# Designing a minibinder around a threonine at the start of a helix

A threonine sits where a glycine-rich loop turns into a helix, offering both a hydroxyl for hydrogen bonding and a methyl group for nonpolar contact. It belongs to our target, a dinitrogenase iron-molybdenum cofactor biosynthesis domain-containing protein from a Syntrophomonadaceae bacterium. All structures and binding outcomes here are computational predictions, not measurements.

Target sequence: MKNIAICSSDDKPTAMVDGRFGRCPYFMVWNCDSSEFKSVENTGIDAAHGAGTGAAQVLLQNKVGAILTTRIGPKAFQVLNAAGIKVYQGQDDISVQELLEKYLNQQLQELKQPNN

Starting minibinder, 91 residues: SIREIIEQIKNTEDLEEKRELLLELLEAVENEKFDDEFQEDIDNFRRYIRELGKSDAEFFEGLDEEELVDQARLLVGIIEVYLEEEEEANQ

This is the structural model for those sequences.
Amino acid sequence: MKNIAICSSDDKPTAMVDGRFGRCPYFMVWNCDSSEFKSVENTGIDAAHGAGTGAAQVLLQNKVGAILTTRIGPKAFQVLNAAGIKVYQGQDDISVQELLEKYLNQQLQELKQPNN
Amino acid sequence: SIREIIEQIKNTEDLEEKRELLLELLEAVENEKFDDEFQEDIDNFRRYIRELGKSDAEFFEGLDEEELVDQARLLVGIIEVYLEEEEEANQ
């Protein structure tokens, strides 16, 4: 099963979500098979309106099949969709762990178009 | 043309041909005059490769089939976003 990425403000699952795709400092990557997080630094910080190429590369290199994000622009959404990465609607006012739990309980909606 | 290279990438099942076409695609987009935002996205794609200490050719050569498909979809996806914008601007 492919991994789940969550845009995060820090390198721990207790960190608050930072739902700005392409600009968040970390991805918390959940391995569904091992039930463990790892933190991955988002070294590909991009321009606000670009396609989020650096972030998308980080996701692919970490075998991510879905990302939980609060905001994503049209170019980034199209690029992730083309790369086969599903995007789910997140929220910013909770921790990474809490957002993951919502995803695992099927409480997050998959985005079918950009929301920024 | 860039569009012709993209179609060839989408239609080929030969891994070596796909690697060669991806290299050809990167060269073709370097010669294209897109906006600053496109250039930044292509530069970021290539910067990732350089941070691994590899040339473009070395990077694609080292990818297994699944990785190569993923990278092809990413690069094509980036370029098609900007090609679609260019067509709409010319309408």

That threonine is target T53, and the binder approaches it with helices 3 and 5. Each mutant is made from, and compared with, the best design so far, called the parent.

## Along the two contact helices

With Y48L+D70F in place, predicted binding is far weaker than for the parent. On binder helix 3, Y48 lies against target Q57 and Q61 and hydrogen-bonds to Q61. Leucine settles among target T43, G44, G54, Q57 and V58 but cannot make that bond. On helix 5, position 70 touches target L60 before and after. Trading polar groups for nonpolar ones may suit this surface poorly, though either substitution could be responsible.

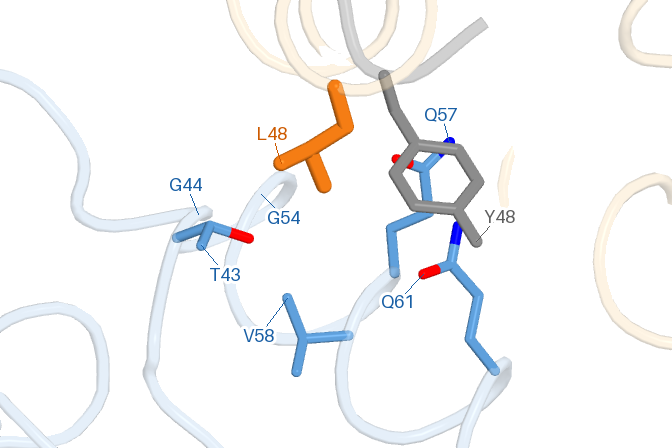
Y48L near target T43, Q57, V58 and Q61, with the old side chain in gray, the new one in orange and target residues in blue. Each close-up shows one of several predicted models, with close polar atoms joined by dashes; some don't hold up in repeat predictions, and the text doesn't count them.

The predicted effect of E37H+Y82Q is reduced target engagement. Both original residues meet target K75: E37 on helix 3 forms a salt bridge with it, and Y82 on helix 5 rests against it. Histidine gives up the bridge and a hydrogen bond to the target G50 backbone, keeping only contact with target H49, while glutamine finds no stable partner. A looser hold on the lysine is a plausible cause.

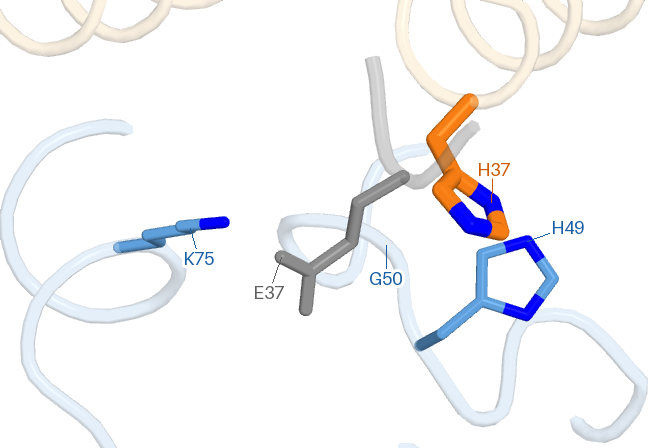
E37H beside target H49, G50 and K75.

It would seem that D36E+N44L leaves predicted affinity about where it was. Binder position 36 has no lasting contact either way. At 44, also on helix 3, leucine replaces a hydrogen bond to target D46 with simple packing and still touches target T53. The exchange looks roughly even, and the starting design remains the parent.

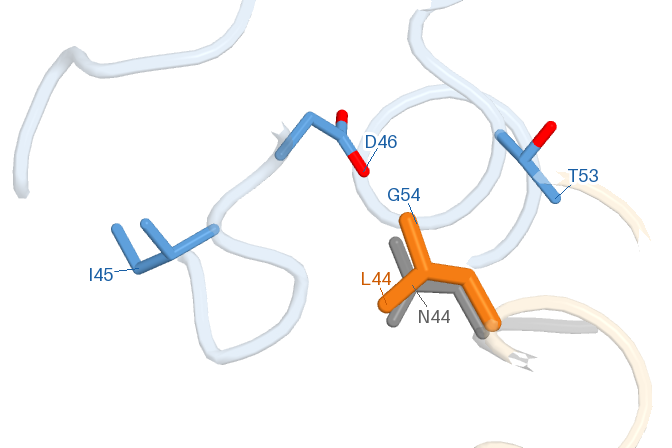
N44L with target I45, D46, T53 and G54.

## Helix 3 and the glycine-rich loop

The binder bearing D41E+N44E is predicted to outperform the parent. Binder D41 hydrogen-bonds to the target's A51 backbone and T53 side chain, but sits near the like charge of target D46. The longer glutamate keeps those bonds, adds the T53 backbone and no longer crowds D46. Exposed backbone NH groups at the start of a helix generally welcome a carboxylate.

Binder E44 drops the bond to target D46 and lies against T53 and G54, while binder E37 loses its bond to target G50. Neither substitution can take sole credit, and both are carried forward in the new parent.

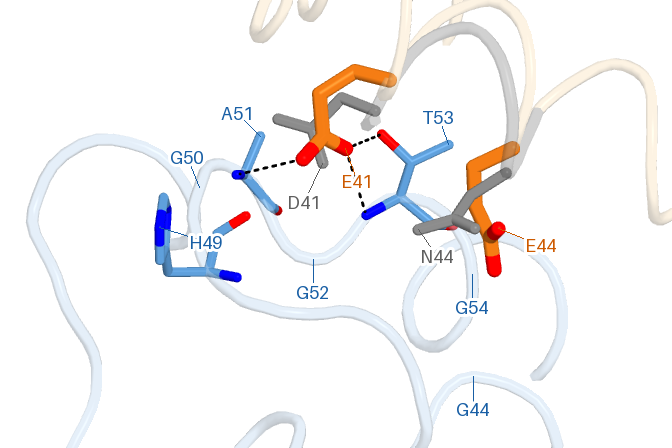
D41E+N44E along the target stretch from H49 to G54.

## Around target Q57 and L60

With E16K+Y48F in place, computed binding is far weaker than for the parent, and the binder has no reliable placement on the target. E16, on helix 2, has no steady role at the interface, whereas Y48 leans on target Q57. Phenylalanine removes only the hydroxyl, which makes no stable bond to the target in this parent, so the contacts do not explain so large a loss.

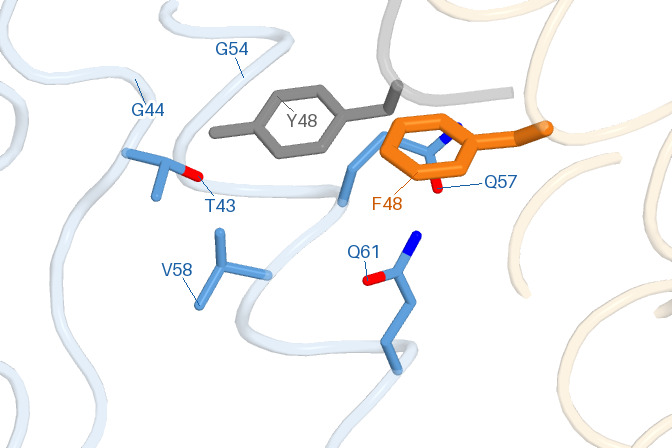
Y48F overlaid on the parent's pose, near target T43, Q57, V58 and Q61.

For R73M+L74W, modelled target engagement is sharply reduced, and no dependable complex emerges. On the parent's helix 5, R73 only grazes target A82 and A83, while L74 nestles against target Q57 and L60. Tryptophan may be too bulky for the leucine's place, though losing the arginine could also matter.

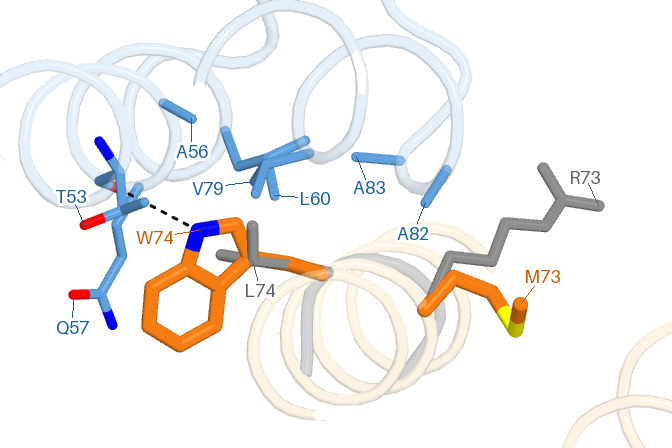
R73M+L74W facing target Q57, L60, A82 and A83.

D64E+Q71L appears to leave predicted affinity lower. Binder position 64 lies in a loop and holds no target contact in either form. Q71, on helix 5, hydrogen-bonds to target Q57, whereas leucine merely brushes target L60. Q57 gains a bond to the binder's F45 backbone but loses contact with binder Y48. The glutamine's amide is probably worth keeping.

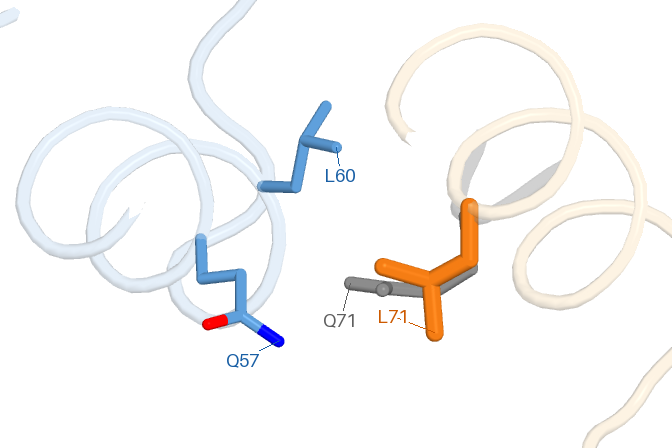
Q71L next to target Q57 and L60.

## Helix 5 opposite target K75 and V79

The binder bearing L52I+Y82D is predicted to fall far behind the parent, with no trustworthy binding geometry. L52, on helix 3, makes no persistent target contact, but Y82 lies against target K75. Although aspartate might seem a natural partner for lysine, it lacks the ring's reach and broad surface. Together with the earlier Y82Q mutant, this suggests that the ring matters.

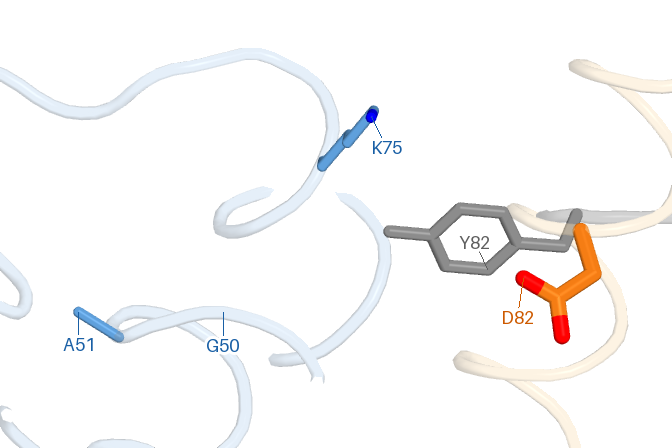
Y82D with target G50, A51 and K75.

With E66S+I78E in place, binding is expected to be far weaker, and the binder's position becomes uncertain. In the parent, E66 only skims target K2, while I78 fits against target T53 and V79. Glutamate would put a charge into that partly nonpolar spot, where shedding its water is likely to be costly.

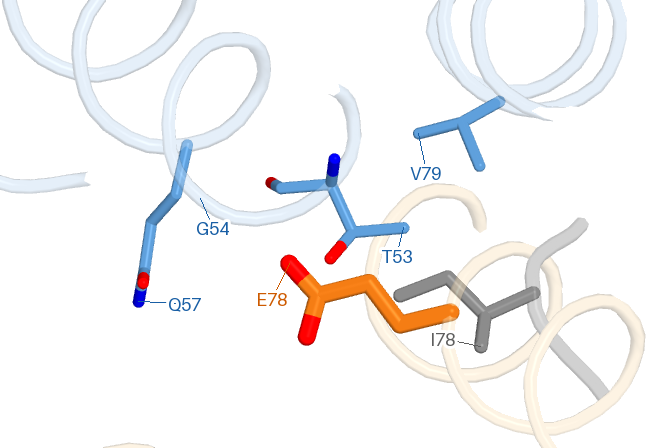
I78E among target T53, G54, Q57 and V79.

## The aromatic face of helix 3

The computed effect of F45K+Y48K is a large drop in target engagement. Binder F45 rests on target T53, and binder Y48 on target Q57. The lysines do find partners: K45 hydrogen-bonds to target Q57, and K48 bonds to target T43 while touching G54, Q57 and V58. However, position 45 leaves T53, and binder E44 loses its packing too. The new bonds apparently cannot make up for what is lost.

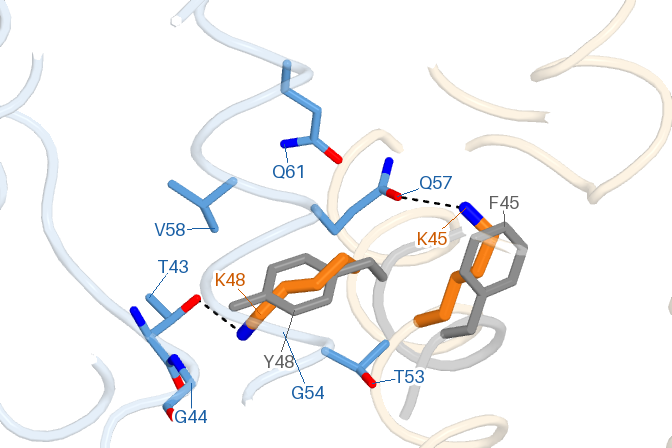
F45K+Y48K near target T43, T53, G54, Q57 and V58.

It would seem that F45M+R47L leaves predicted affinity much lower. Methionine preserves the contact with target T53, and its backbone bonds to target Q57. Leucine sits against target T43, which the arginine only grazed. Elsewhere, binder F59 gains target Q61 and binder E44 loses T53. These modest shifts do not account for the size of the drop.

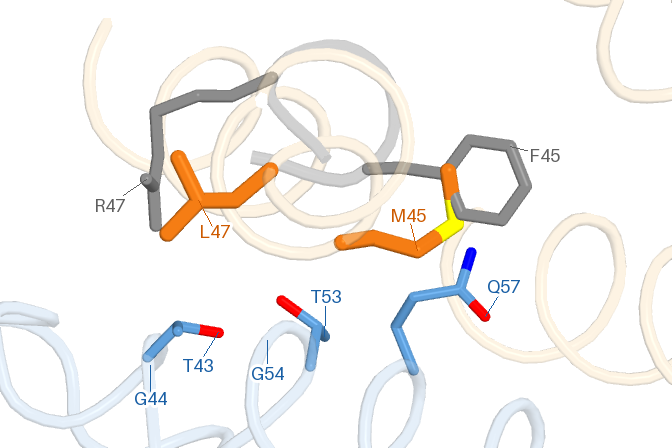
F45M+R47L with target T43, G44, T53 and Q57.

The binder bearing F45W+E67K is predicted to do far worse than the parent, with no convincing docked arrangement. Tryptophan may overfill the place where F45 meets target T53. On helix 5, E67 lightly touches target K63, so a lysine there could add charge repulsion.

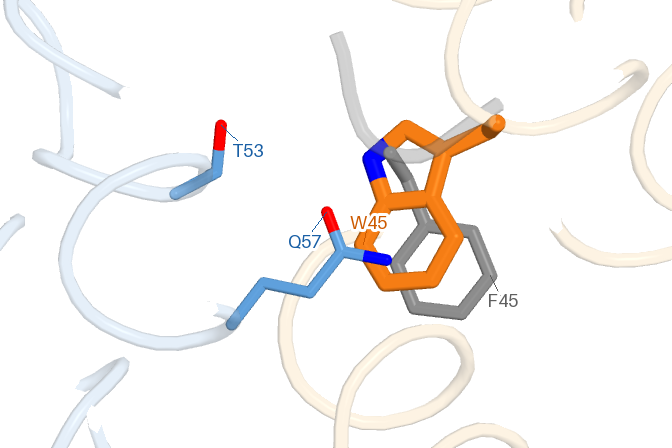
F45W beside target T53 and Q57.

## The acidic side chains of helix 3

With E20R+E41D in place, predicted binding is about the same as for the parent, which is retained. Position 20, on helix 2, has no steady contact before or after. Aspartate at 41 loses the bond to the target T53 backbone but still bonds to the T53 side chain and A51 backbone, and it touches G50. Either acid seems to serve, hinting that N44E contributed to the earlier gain, though E20R clouds the comparison.

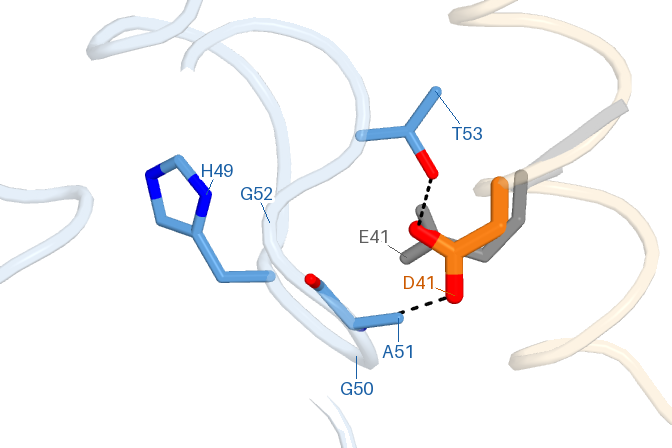
E41D against target G50, A51, G52 and T53.

For E44K+Y48F, modelled target engagement is greatly reduced. Binder E44 lies against target T53 and G54, but lysine only brushes target T43 and Q57, and F48 has no stable contact. The whole binder shifts, gaining contacts with target A48, H49 and A83 while E37 loses its bridge to target K75 and E41 lets go of target A51. Charge reversal may contribute, but Y48F also appeared in an earlier steep loss.

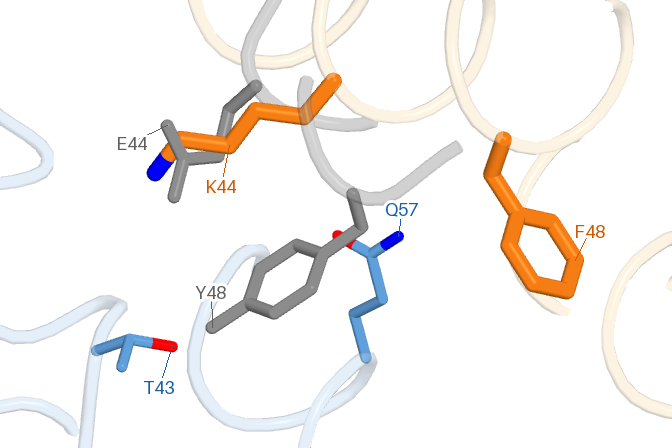
E44K+Y48F near target T43 and Q57, with the parent overlaid on the mutant's pose.

## Helix 5 across the target's helices

L74Y+E85D appears to leave computed affinity far lower, without a well-defined complex. Like tryptophan before it, tyrosine may be too large for the seat of L74 against target Q57 and L60. Shortening binder E85 could also strain its salt bridge to target K75.

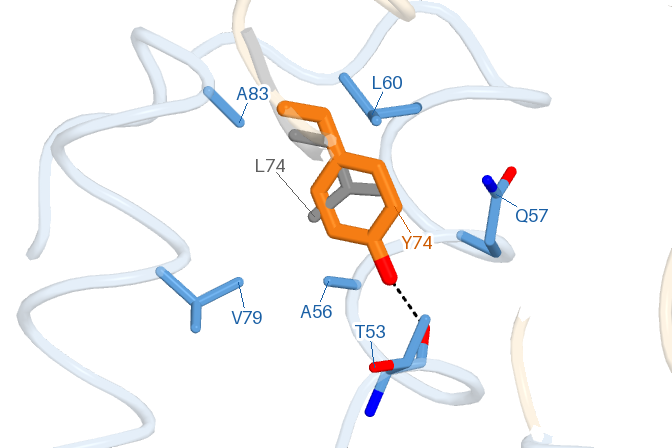
L74Y among target T53, A56, Q57, L60 and A83.

The binder bearing I49D+I78T is predicted to outperform the parent by a wide margin. Where I78 touches target T53 and V79, threonine gives up V79, stays against T53 and adds a hydrogen bond to it. A small, neutral, polar side chain may suit this spot in a way that charged glutamate does not.

Binder E41 also moves a backbone bond from target A51 to G52, and the binder's F45 backbone bonds to target Q57, while binder E44 and Y48 lose contact with T53 and Q57, respectively. Position 49, on helix 3, has no steady target contact in either form, but it could act indirectly, so the gain belongs to the pair. Both substitutions are kept.

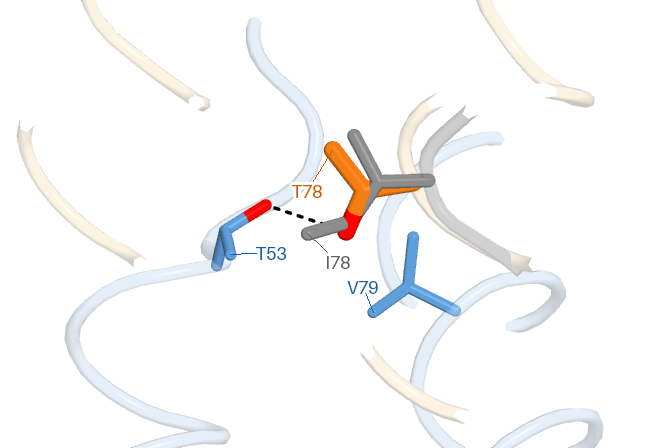
I78T with target T53 and V79.

## The whole interface

The best design overall carries D41E+N44E+I49D+I78T. It is predicted to bind far better than the starting design, and its interface is modelled with confidence.

Final sequence: SIREIIEQIKNTEDLEEKRELLLELLEAVENEKFDDEFQEEIDEFRRYDRELGKSDAEFFEGLDEEELVDQARLLVGTIEVYLEEEEEANQ

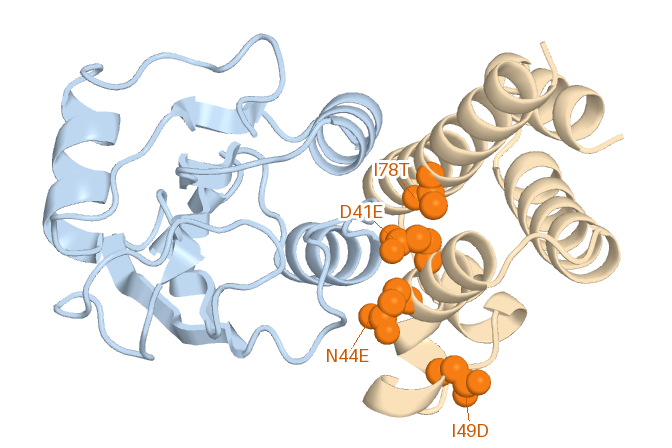
The final complex, with the target in pale blue, the binder in pale orange and the side chains changed from the start as orange spheres.

The predictions favor a binder that surrounds target T53 with hydrogen-bonding partners: an acid at binder position 41 and threonine at 78, accompanied by E44 and D49. They also favor holding target K75 with glutamates at 37 and 85 and tyrosine at 82. Near target Q57 and L60, the preferred binder residues are glutamine at 71 and a compact leucine at 74. In the final model, binder R47 bonds to target T43 and G54, and binder E66, E67 and D70 pair with the target's K2 or K63.

Because substitutions came in pairs, the warnings are inferences. Every mutant that replaces binder F45 or Y48 is predicted to bind far more weakly, so both are best kept, even though Y48 has no steady contact in the final model. The predictions also discourage large aromatics at 74, a negative charge at 78, lysine at 44 or 67, and smaller polar residues in place of the ring at 82.